# Reading an antibody interface on a site-specific integrase

The target is a site-specific integrase from Acinetobacter baumannii, and the sequence shown may cover just one domain of it.

Target sequence: MLDREILLKKWLDEYLLANKSNETIYTLKNSLNLFFEYTNLALEEIEASDIRTFIAYRAQNGVGVSPLKKNISAIRTFFHYLTKEKLI

The site is an almost entirely helical surface, and the binder facing it is an antibody Fv of 226 residues.

Starting design: VH: QVQLVQSGAEVKKPGASVKVSCKAFGYTFGDLVMHWVRQAPGQGLEWVGWINLNSGETNYAQKFQGRVTMTRDTSISTAYMELSRLRSDDTAVYYCARNYPDISNEHIWGQGTMVTVSS VL: DIQMTQSPSSVSASVGDRVTIACRASESILFQVNWYQQRPGKAPQLLIYAADMRPSGVPSRFSGSGSGTDFTLTINSLQPEDFATYYCQQIFDQPQTFGGGTKLEIK

Structure prediction before any mutation:
């Protein structure tokens, strides 16, 4: 079982080392925290359909287009990182 | 079981107002957004708007802006939709609907309230 | 507003048939389409969300597909209880508009 909090921090630290803005890092962190609050699935069990279900839930509860696109981008980027680093 | 129970049918004259209620049973009322959707006889579904049951924030379709008011009373687990300056083309069944508070994104619909506007 | 164009407006079919219903958005809505079944005199019921996700309790003969602007609901091996009206809805932007509906009738 992979530790979601540890891997999230590892990923965000890469952005800090690349001198990304605090606003950028905060936005990425917030998006992933919202997703992890929504689901208890282990990282290796999460599929694209789980991401789509989360986004549909937020849309149905009135979240607008711009925040939803940021959520999608952040979550996809995190899982691309995990895949490229062979952490999943 | 989770249910949305709506108030009974209404007959109104043009120019009047109607207030439809939607009472929730079996779930915590204030966690989700409540949608309102109407259907004129023999016609399709039309989105009216939503109300955030926790904050009271609303969003209305433009064609209803200025005529619709959505409210809720958390103490009795009830949402309301009021439509003013009624016209004959407001004759429709009005539905309330909300998600279950889980990850399945399931919807629960009320039974509908027929509002008839006739002179 | 985003228009949802649904086709056909009606279809006549027999028990056991396969039926496909199409819905086209006037602009990209990603995957943010719901499909509903409405039986006469009843409230609509959710069949598909997020373009292709089936809620618990919905039979596997119902499936959805598509992304962007073009979406499809497919019903395999029609059953007597499937004769109803079907609606798509976009939830990408406000107002969350519906398609015009497709009435599925017994042949």
């Amino acid at each position: 079982m992979l530790d979601r909090e540890i891997l999230l921090k590892k990923w965000l630290d890469e952005y800090l080392l690349a001198n990304k803005s605090n606003e950028t890092i905060y936005t990425l962190k917030n998006s992933l925290n919202l997703f992890f609050e929504y689901t208890n699935l282990a990282l290796e069990e999460i599929e694209a359909s789980d991401i789509r279900t989360f986004i549909a839930y937020r849309a149905q509860n009135g979240v607008g287009v711009s925040p939803l696109k940021k959520n999608i981008s952040a979550i996809r980027t995190f899982f691309h990182y995990l895949t490229k680093e062979k952490l999943i | 079981q989770v249910q949305l129970v709506q108030s009974g049918a209404e007959v109104k004259k043009p120019g009047a107002s109607v207030k439809v209620s939607c009472k929730a049973f079996g779930y915590t009322f204030g966690d989700l957004v409540m949608h309102w959707v109407r259907q004129a006889p023999g016609q399709g579904l039309e989105w009216v708007g939503w109300i955030n049951l926790n904050s009271g924030e609303t969003n209305y379709a433009q064609k209803f802006q200025g005529r619709v008011t959505m409210t809720r009373d958390t103490s009795i687990s009830t949402a309301y939709m009021e439509l003013s300056r009624l016209r004959s083309d407001d004759t429709a069944v009005y539905y309330c609907a909300r998600n279950y508070p889980d990850i399945s994104n399931e919807h629960i619909w009320g039974q509908g309230t027929m509002v008839t506007v006739s002179s | 507003d985003i228009q949802m164009t649904q086709s056909p407006s009606s279809v006549s079919a027999s028990v056991g048939d396969r039926v496909t219903i199409a819905c086209r958005a006037s602009e990209s809505i990603l995957f943010q389409v719901n499909w509903y079944q409405q039986r006469p005199g009843k409230a609509p019921q959710l069949l598909i969300y997020a373009a292709d996700m089936r809620p618990s309790g919905v039979p596997s003969r119902f499936s959805g597909s598509g992304s962007g602007t073009d979406f499809t609901l497919t019903i395999n091996s029609l059953q007597p209880e499937d004769f109803a009206t079907y609606y798509c809805q976009q939830i990408f932007d406000q107002p969350q508009t519906f398609g015009g509906g497709t009435k599925l009738e017994i042949k």

Binder residues carry the prefix H: for the heavy chain or L: for the light chain, while target residues have no prefix. Numbering runs sequentially along each chain and follows no antibody scheme.

The middle of the site is a helical stretch presenting S49, R52, T53, I55, A56, Y57, A59, Q60 and N61. It is flanked by E37 and Y38 and, beyond the loop residue G62, by V65, L68, K69 and I72.

Every structure and outcome here is a computed prediction, not a laboratory measurement. Each candidate makes one swap in the current lead, the best design so far, and is compared with it.

## The light chain at V65 and the heavy chain at N61

Predicted affinity for L:F92Q is compromised. In the starting design, this CDR-L3 phenylalanine rests against V65. With glutamine, the complex cannot be modelled reliably, so there are no new contacts to read. A polar amide is probably a poor substitute for a large hydrophobic ring beside a valine.

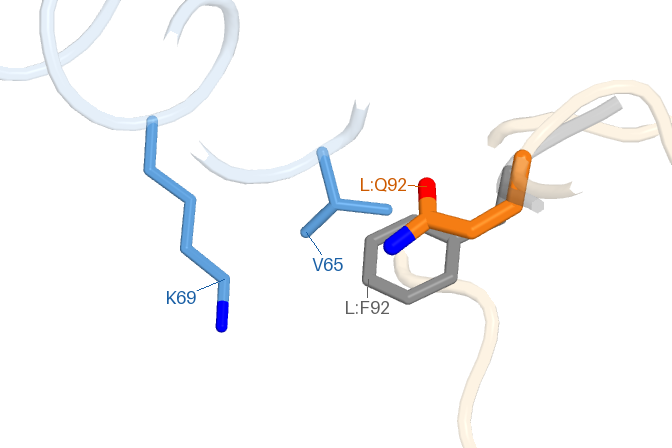
The L:F92Q swap, with the old side chain in gray, the new one in orange, and target residues V65 and K69 in blue. The close-ups each come from a single predicted structure, whose polar contacts are dashed; the text counts only contacts that most of the models share.

If you make H:V33L, predicted binding goes down. This CDR-H1 valine lies against N61 and hydrogen bonds to it through its own backbone. The leucine candidate has no dependable placement on the target. A backbone bond requires a close approach, which a longer side chain may obstruct.

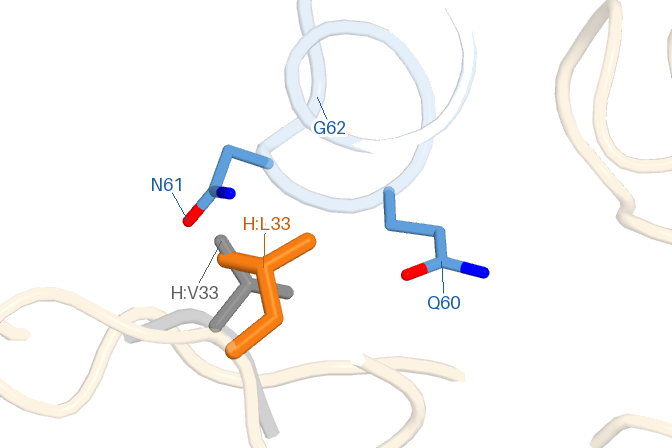
H:V33L beside target residues Q60, N61 and G62.

Mutant H:V33A shows diminished binding in the prediction. Alanine trims the side chain that meets N61, and the binding geometry again becomes uncertain. Since both a larger and a smaller residue fall short, the position seems to favor valine's size and branched shape.

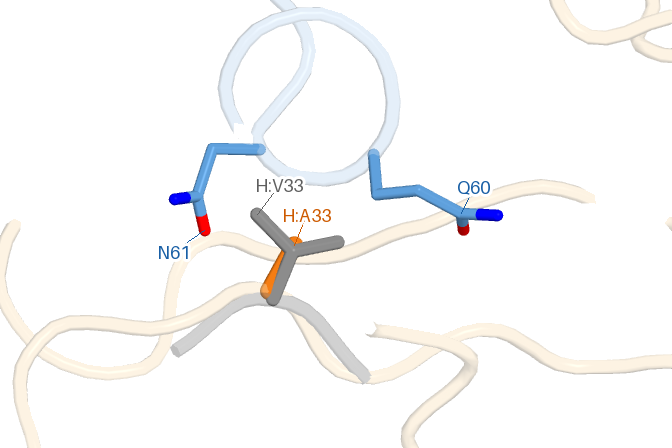
H:V33A with target residues Q60 and N61.

## The light chain near I55 and V65

L:F31L is a predicted loss for binding. The CDR-L1 phenylalanine spans R52, I55 and I72, whereas leucine yields no trustworthy arrangement of the complex. Leucine is also hydrophobic, so the ring's reach and flat face are probably what suit this patch.

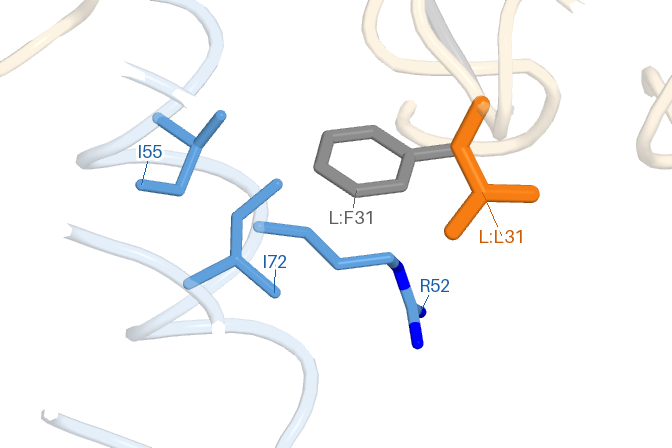
L:F31L with target residues R52, I55 and I72.

Modelled affinity for L:F92V is compromised. A small hydrophobic side chain replaces the ring that meets V65, and the binder's placement is left unresolved. Together with the glutamine result, this suggests that L:92 needs size or aromatic shape as well as hydrophobicity. The starting design remains the current lead.

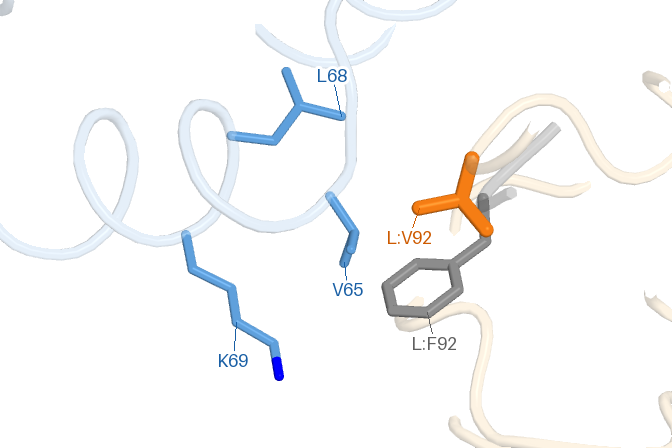
L:F92V near target residues V65, L68 and K69.

## The CDR3 loops around Y38, Y57 and Q60

If you make H:I103Y, computed binding goes up. Isoleucine at this CDR-H3 position contacts only Y38. Tyrosine lies against both Y38 and Y57 and adds a hydrogen bond from its backbone to Y38, while H:N99 also comes into contact with Y57. A broad aromatic ring plausibly bridges the target's tyrosines better than a compact aliphatic group does. This candidate becomes the current lead.

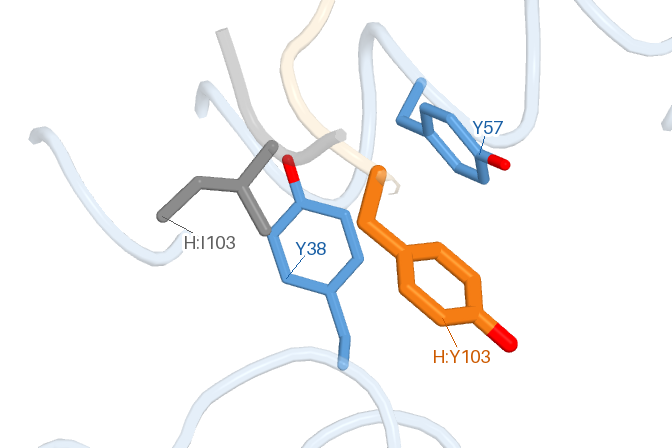
H:I103Y with target residues Y38 and Y57.

Mutant L:I91H has greatly diminished predicted binding. In the current lead, this CDR-L3 isoleucine sits against A59 and Q60; with histidine, no credible bound structure emerges. Alanine's small side chain lets a partner come close, and a rigid, polar ring may fit that space badly. Isoleucine stays.

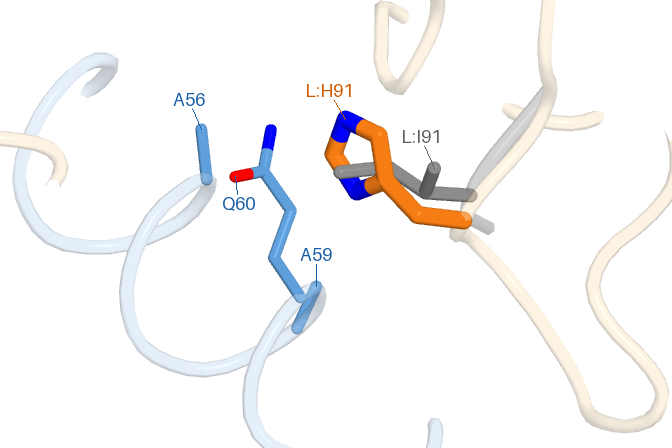
L:I91H facing target residues A56, A59 and Q60.

H:P101G is a modelled gain for binding. The CDR-H3 proline makes no consistent target contact, and glycine only grazes Y57. Elsewhere, the H:Y103 backbone gains a hydrogen bond to Y57 and L:F92 reaches K69, although H:N99 loses its contact with Y57. Proline restricts the backbone and glycine frees it, so the benefit probably comes from letting the loop settle differently. The swap is carried forward.

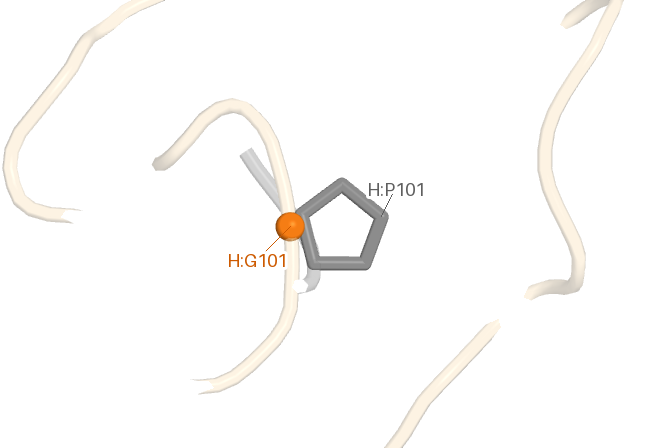
H:P101G, with no target residue near enough to be drawn.

Computed affinity for H:H107I is improved. This CDR-H3 histidine hydrogen bonds to Q60 in the starting design but simply leans against it in the current lead, as isoleucine also does. After the swap, H:N99 hydrogen bonds to N61, H:Y103 extends to E37, and L:M53 meets T53. In exchange, H:N105 gives up its packing against Y57 and its bond to that residue's backbone, and L:F92 leaves K69.

Isoleucine may suit the aliphatic part of Q60, but with so much rearranged, no single contact explains the result. The current lead now includes H:I107.

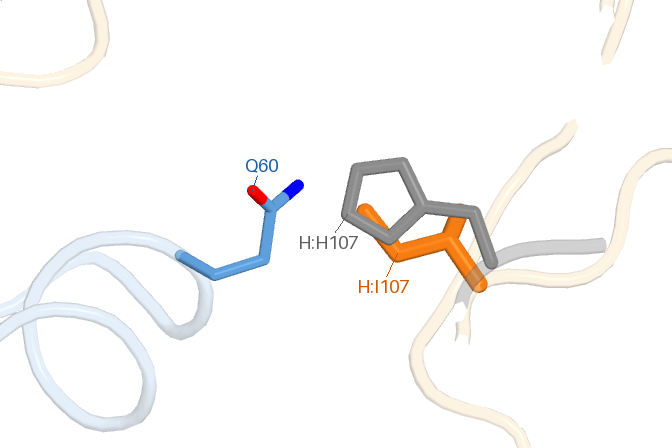
H:H107I next to target residue Q60.

## CDR-H3 beside Y57

If you make H:D102E, predicted binding stays about where it is. Aspartate only brushes Y57, and glutamate does the same. The extra methylene preserves the charge and finds no new partner, so the current lead is unchanged.

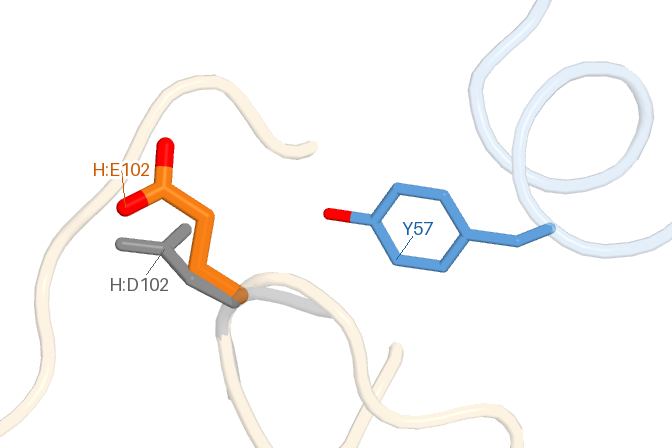
H:D102E near target residue Y57.

Mutant H:D102P has its modelled binding essentially preserved. Proline makes the same marginal contact with Y57 despite removing the charge and constraining the backbone. The acid therefore seems dispensable, and proline appears easier to accommodate here than at H:101. The current lead keeps aspartate.

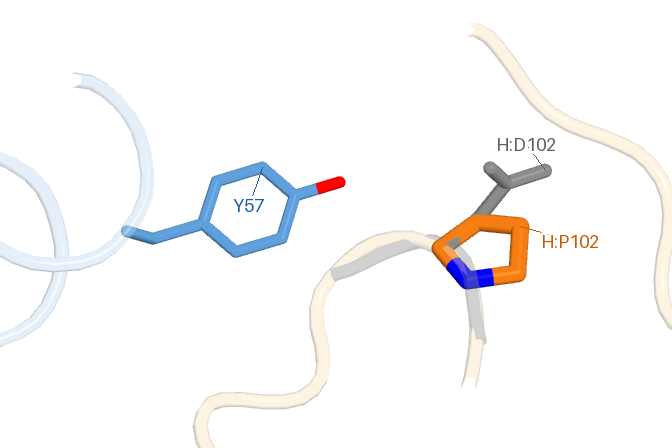
H:D102P with target residue Y57.

## CDR-L2 over R52 and T53

L:A50V is a computed loss for binding. Alanine just skims R52 and A56, while valine presses against R52, T53 and A56. H:H35 also gains packing against Q60, and H:N105 against T53. However, hydrogen bonds from H:H35 and L:N34 to Q60 disappear, as does the contact between framework residue L:Y49 and T53.

The added bulk probably shifts the binder enough to disturb the polar network at Q60. Extra packing may not repay the cost of depriving an interface amide of its partners. Alanine is retained.

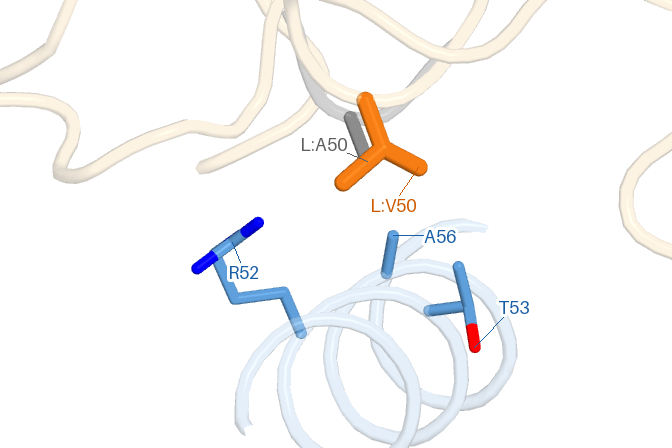
L:A50V with target residues R52, T53 and A56.

Expected affinity for L:M53L is practically unaltered. Methionine and leucine both rest on T53, and their similar size and hydrophobicity seem to make them interchangeable here. Methionine stays in the current lead.

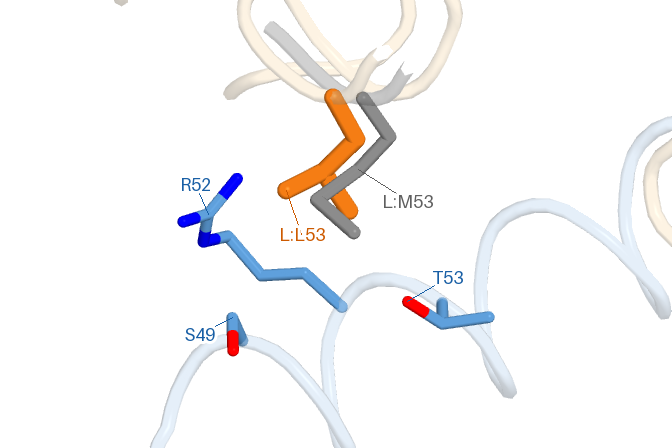
L:M53L beside target residues S49, R52 and T53.

## The flanks at Y38 and V65

If you make H:Y103D, predicted binding goes down sharply. Tyrosine covers E37, Y38 and Y57 and bonds to Y57 through its backbone, whereas aspartate scarcely reaches Y38 and Y57. H:D102 picks up a backbone hydrogen bond to Y57 and H:N105 settles against that residue, while L:M53 loses T53.

As with isoleucine, the likely shortfall is the missing ring, and a negative charge near E37 may add repulsion. The current lead keeps tyrosine.

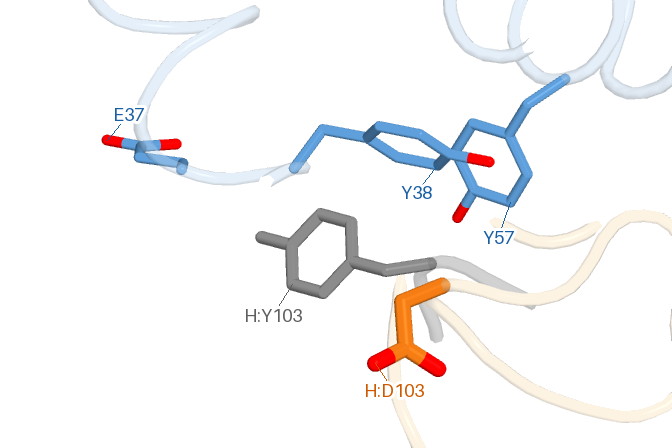
H:Y103D with target residues Y38 and Y57.

Mutant L:D93E shows roughly preserved binding in the prediction. The CDR-L3 aspartate lies against V65, and glutamate touches it only lightly. An acid is not a natural partner for valine, so this contact probably contributes little. The swap is not carried forward.

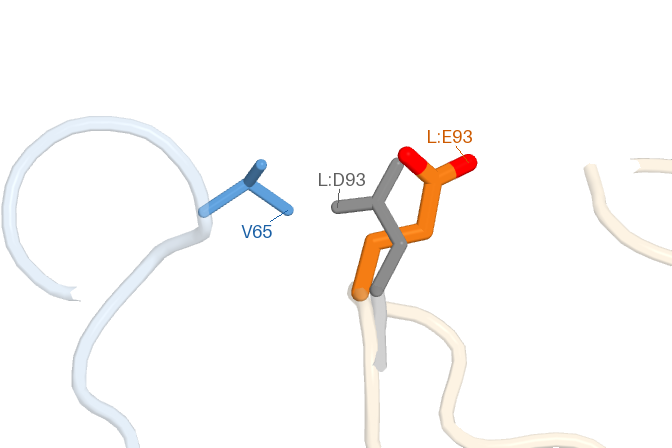
L:D93E near target residue V65.

## The central helix from I55 to Q60

L:Q32L is a predicted gain for binding. The CDR-L1 glutamine makes only glancing contact with I55, A56, A59 and L68. Leucine seats itself against I55, A56 and A59, and L:F92 regains K69. The patch facing L:32 has only nonpolar side chains, which offer an amide no hydrogen bonds, so leucine is plausibly the better chemical match. This candidate becomes the current lead.

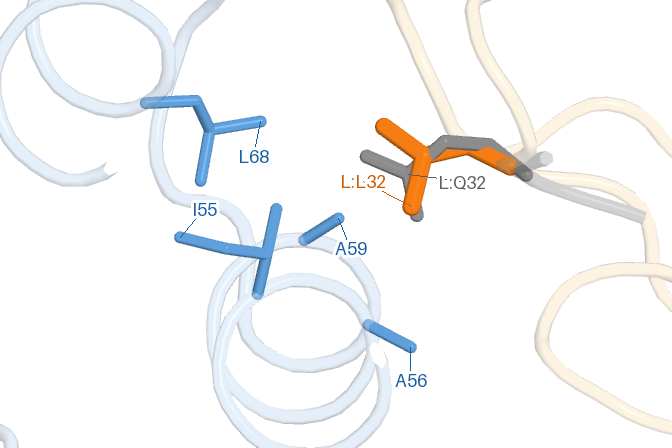
L:Q32L facing target residues I55, A56, A59 and L68.

Modelled affinity for H:I107L is essentially unaltered. Leucine lies against Q60 just as isoleucine does, suggesting that the branch point of this aliphatic side chain matters little. The current lead keeps isoleucine.

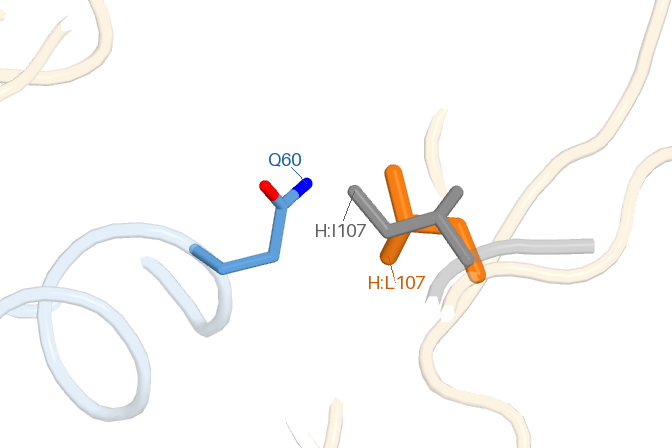
H:I107L next to target residue Q60.

## The whole interface

The best design overall combines H:I103Y, H:P101G, H:H107I and L:Q32L. Its predicted binding is far better than that of the starting design, and its interface is modelled with confidence.

Final design: VH: QVQLVQSGAEVKKPGASVKVSCKAFGYTFGDLVMHWVRQAPGQGLEWVGWINLNSGETNYAQKFQGRVTMTRDTSISTAYMELSRLRSDDTAVYYCARNYGDYSNEIIWGQGTMVTVSS VL: DIQMTQSPSSVSASVGDRVTIACRASESILFLVNWYQQRPGKAPQLLIYAADMRPSGVPSRFSGSGSGTDFTLTINSLQPEDFATYYCQQIFDQPQTFGGGTKLEIK

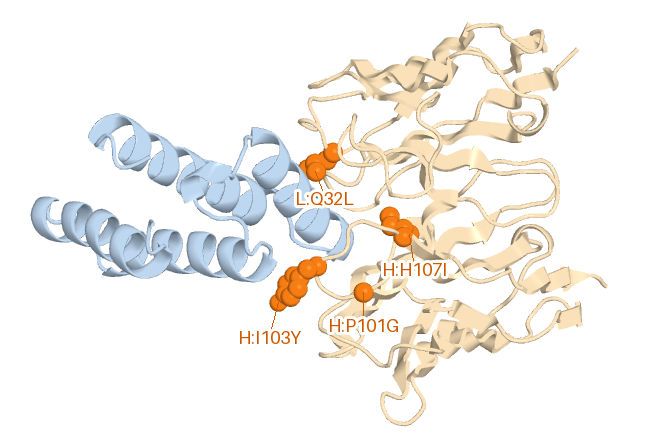
The final complex, with the target in pale blue, the binder in pale orange, and side chains that differ from the start as orange spheres.

The predictions favor aromatic side chains on the flanks of this site: H:Y103 across E37, Y38 and Y57, L:F31 against R52 and I55, and L:F92 against V65 and K69. Along the central helix they favor well-fitted aliphatic residues, with L:L32 on I55, A56 and A59, L:I91 on A59 and Q60, H:V33 on N61, and isoleucine or leucine at H:107 on Q60. Glycine is preferred to proline at H:101, probably for the freedom it gives the loop.

Polar contacts accompany this packing in the best model. H:H35 and L:N34 hydrogen bond to Q60, while H:N99 and the H:V33 backbone bond to N61. L:D52 forms a salt bridge with R52, although no candidate tests its value.

The swaps tried at H:102, L:53 and L:93 make little predicted difference. The predictions argue against replacing the flanking rings with smaller or polar side chains, especially aspartate at H:103. They also disfavor histidine at L:91, resizing H:V33, and added bulk at L:50 that costs Q60 its hydrogen bonds.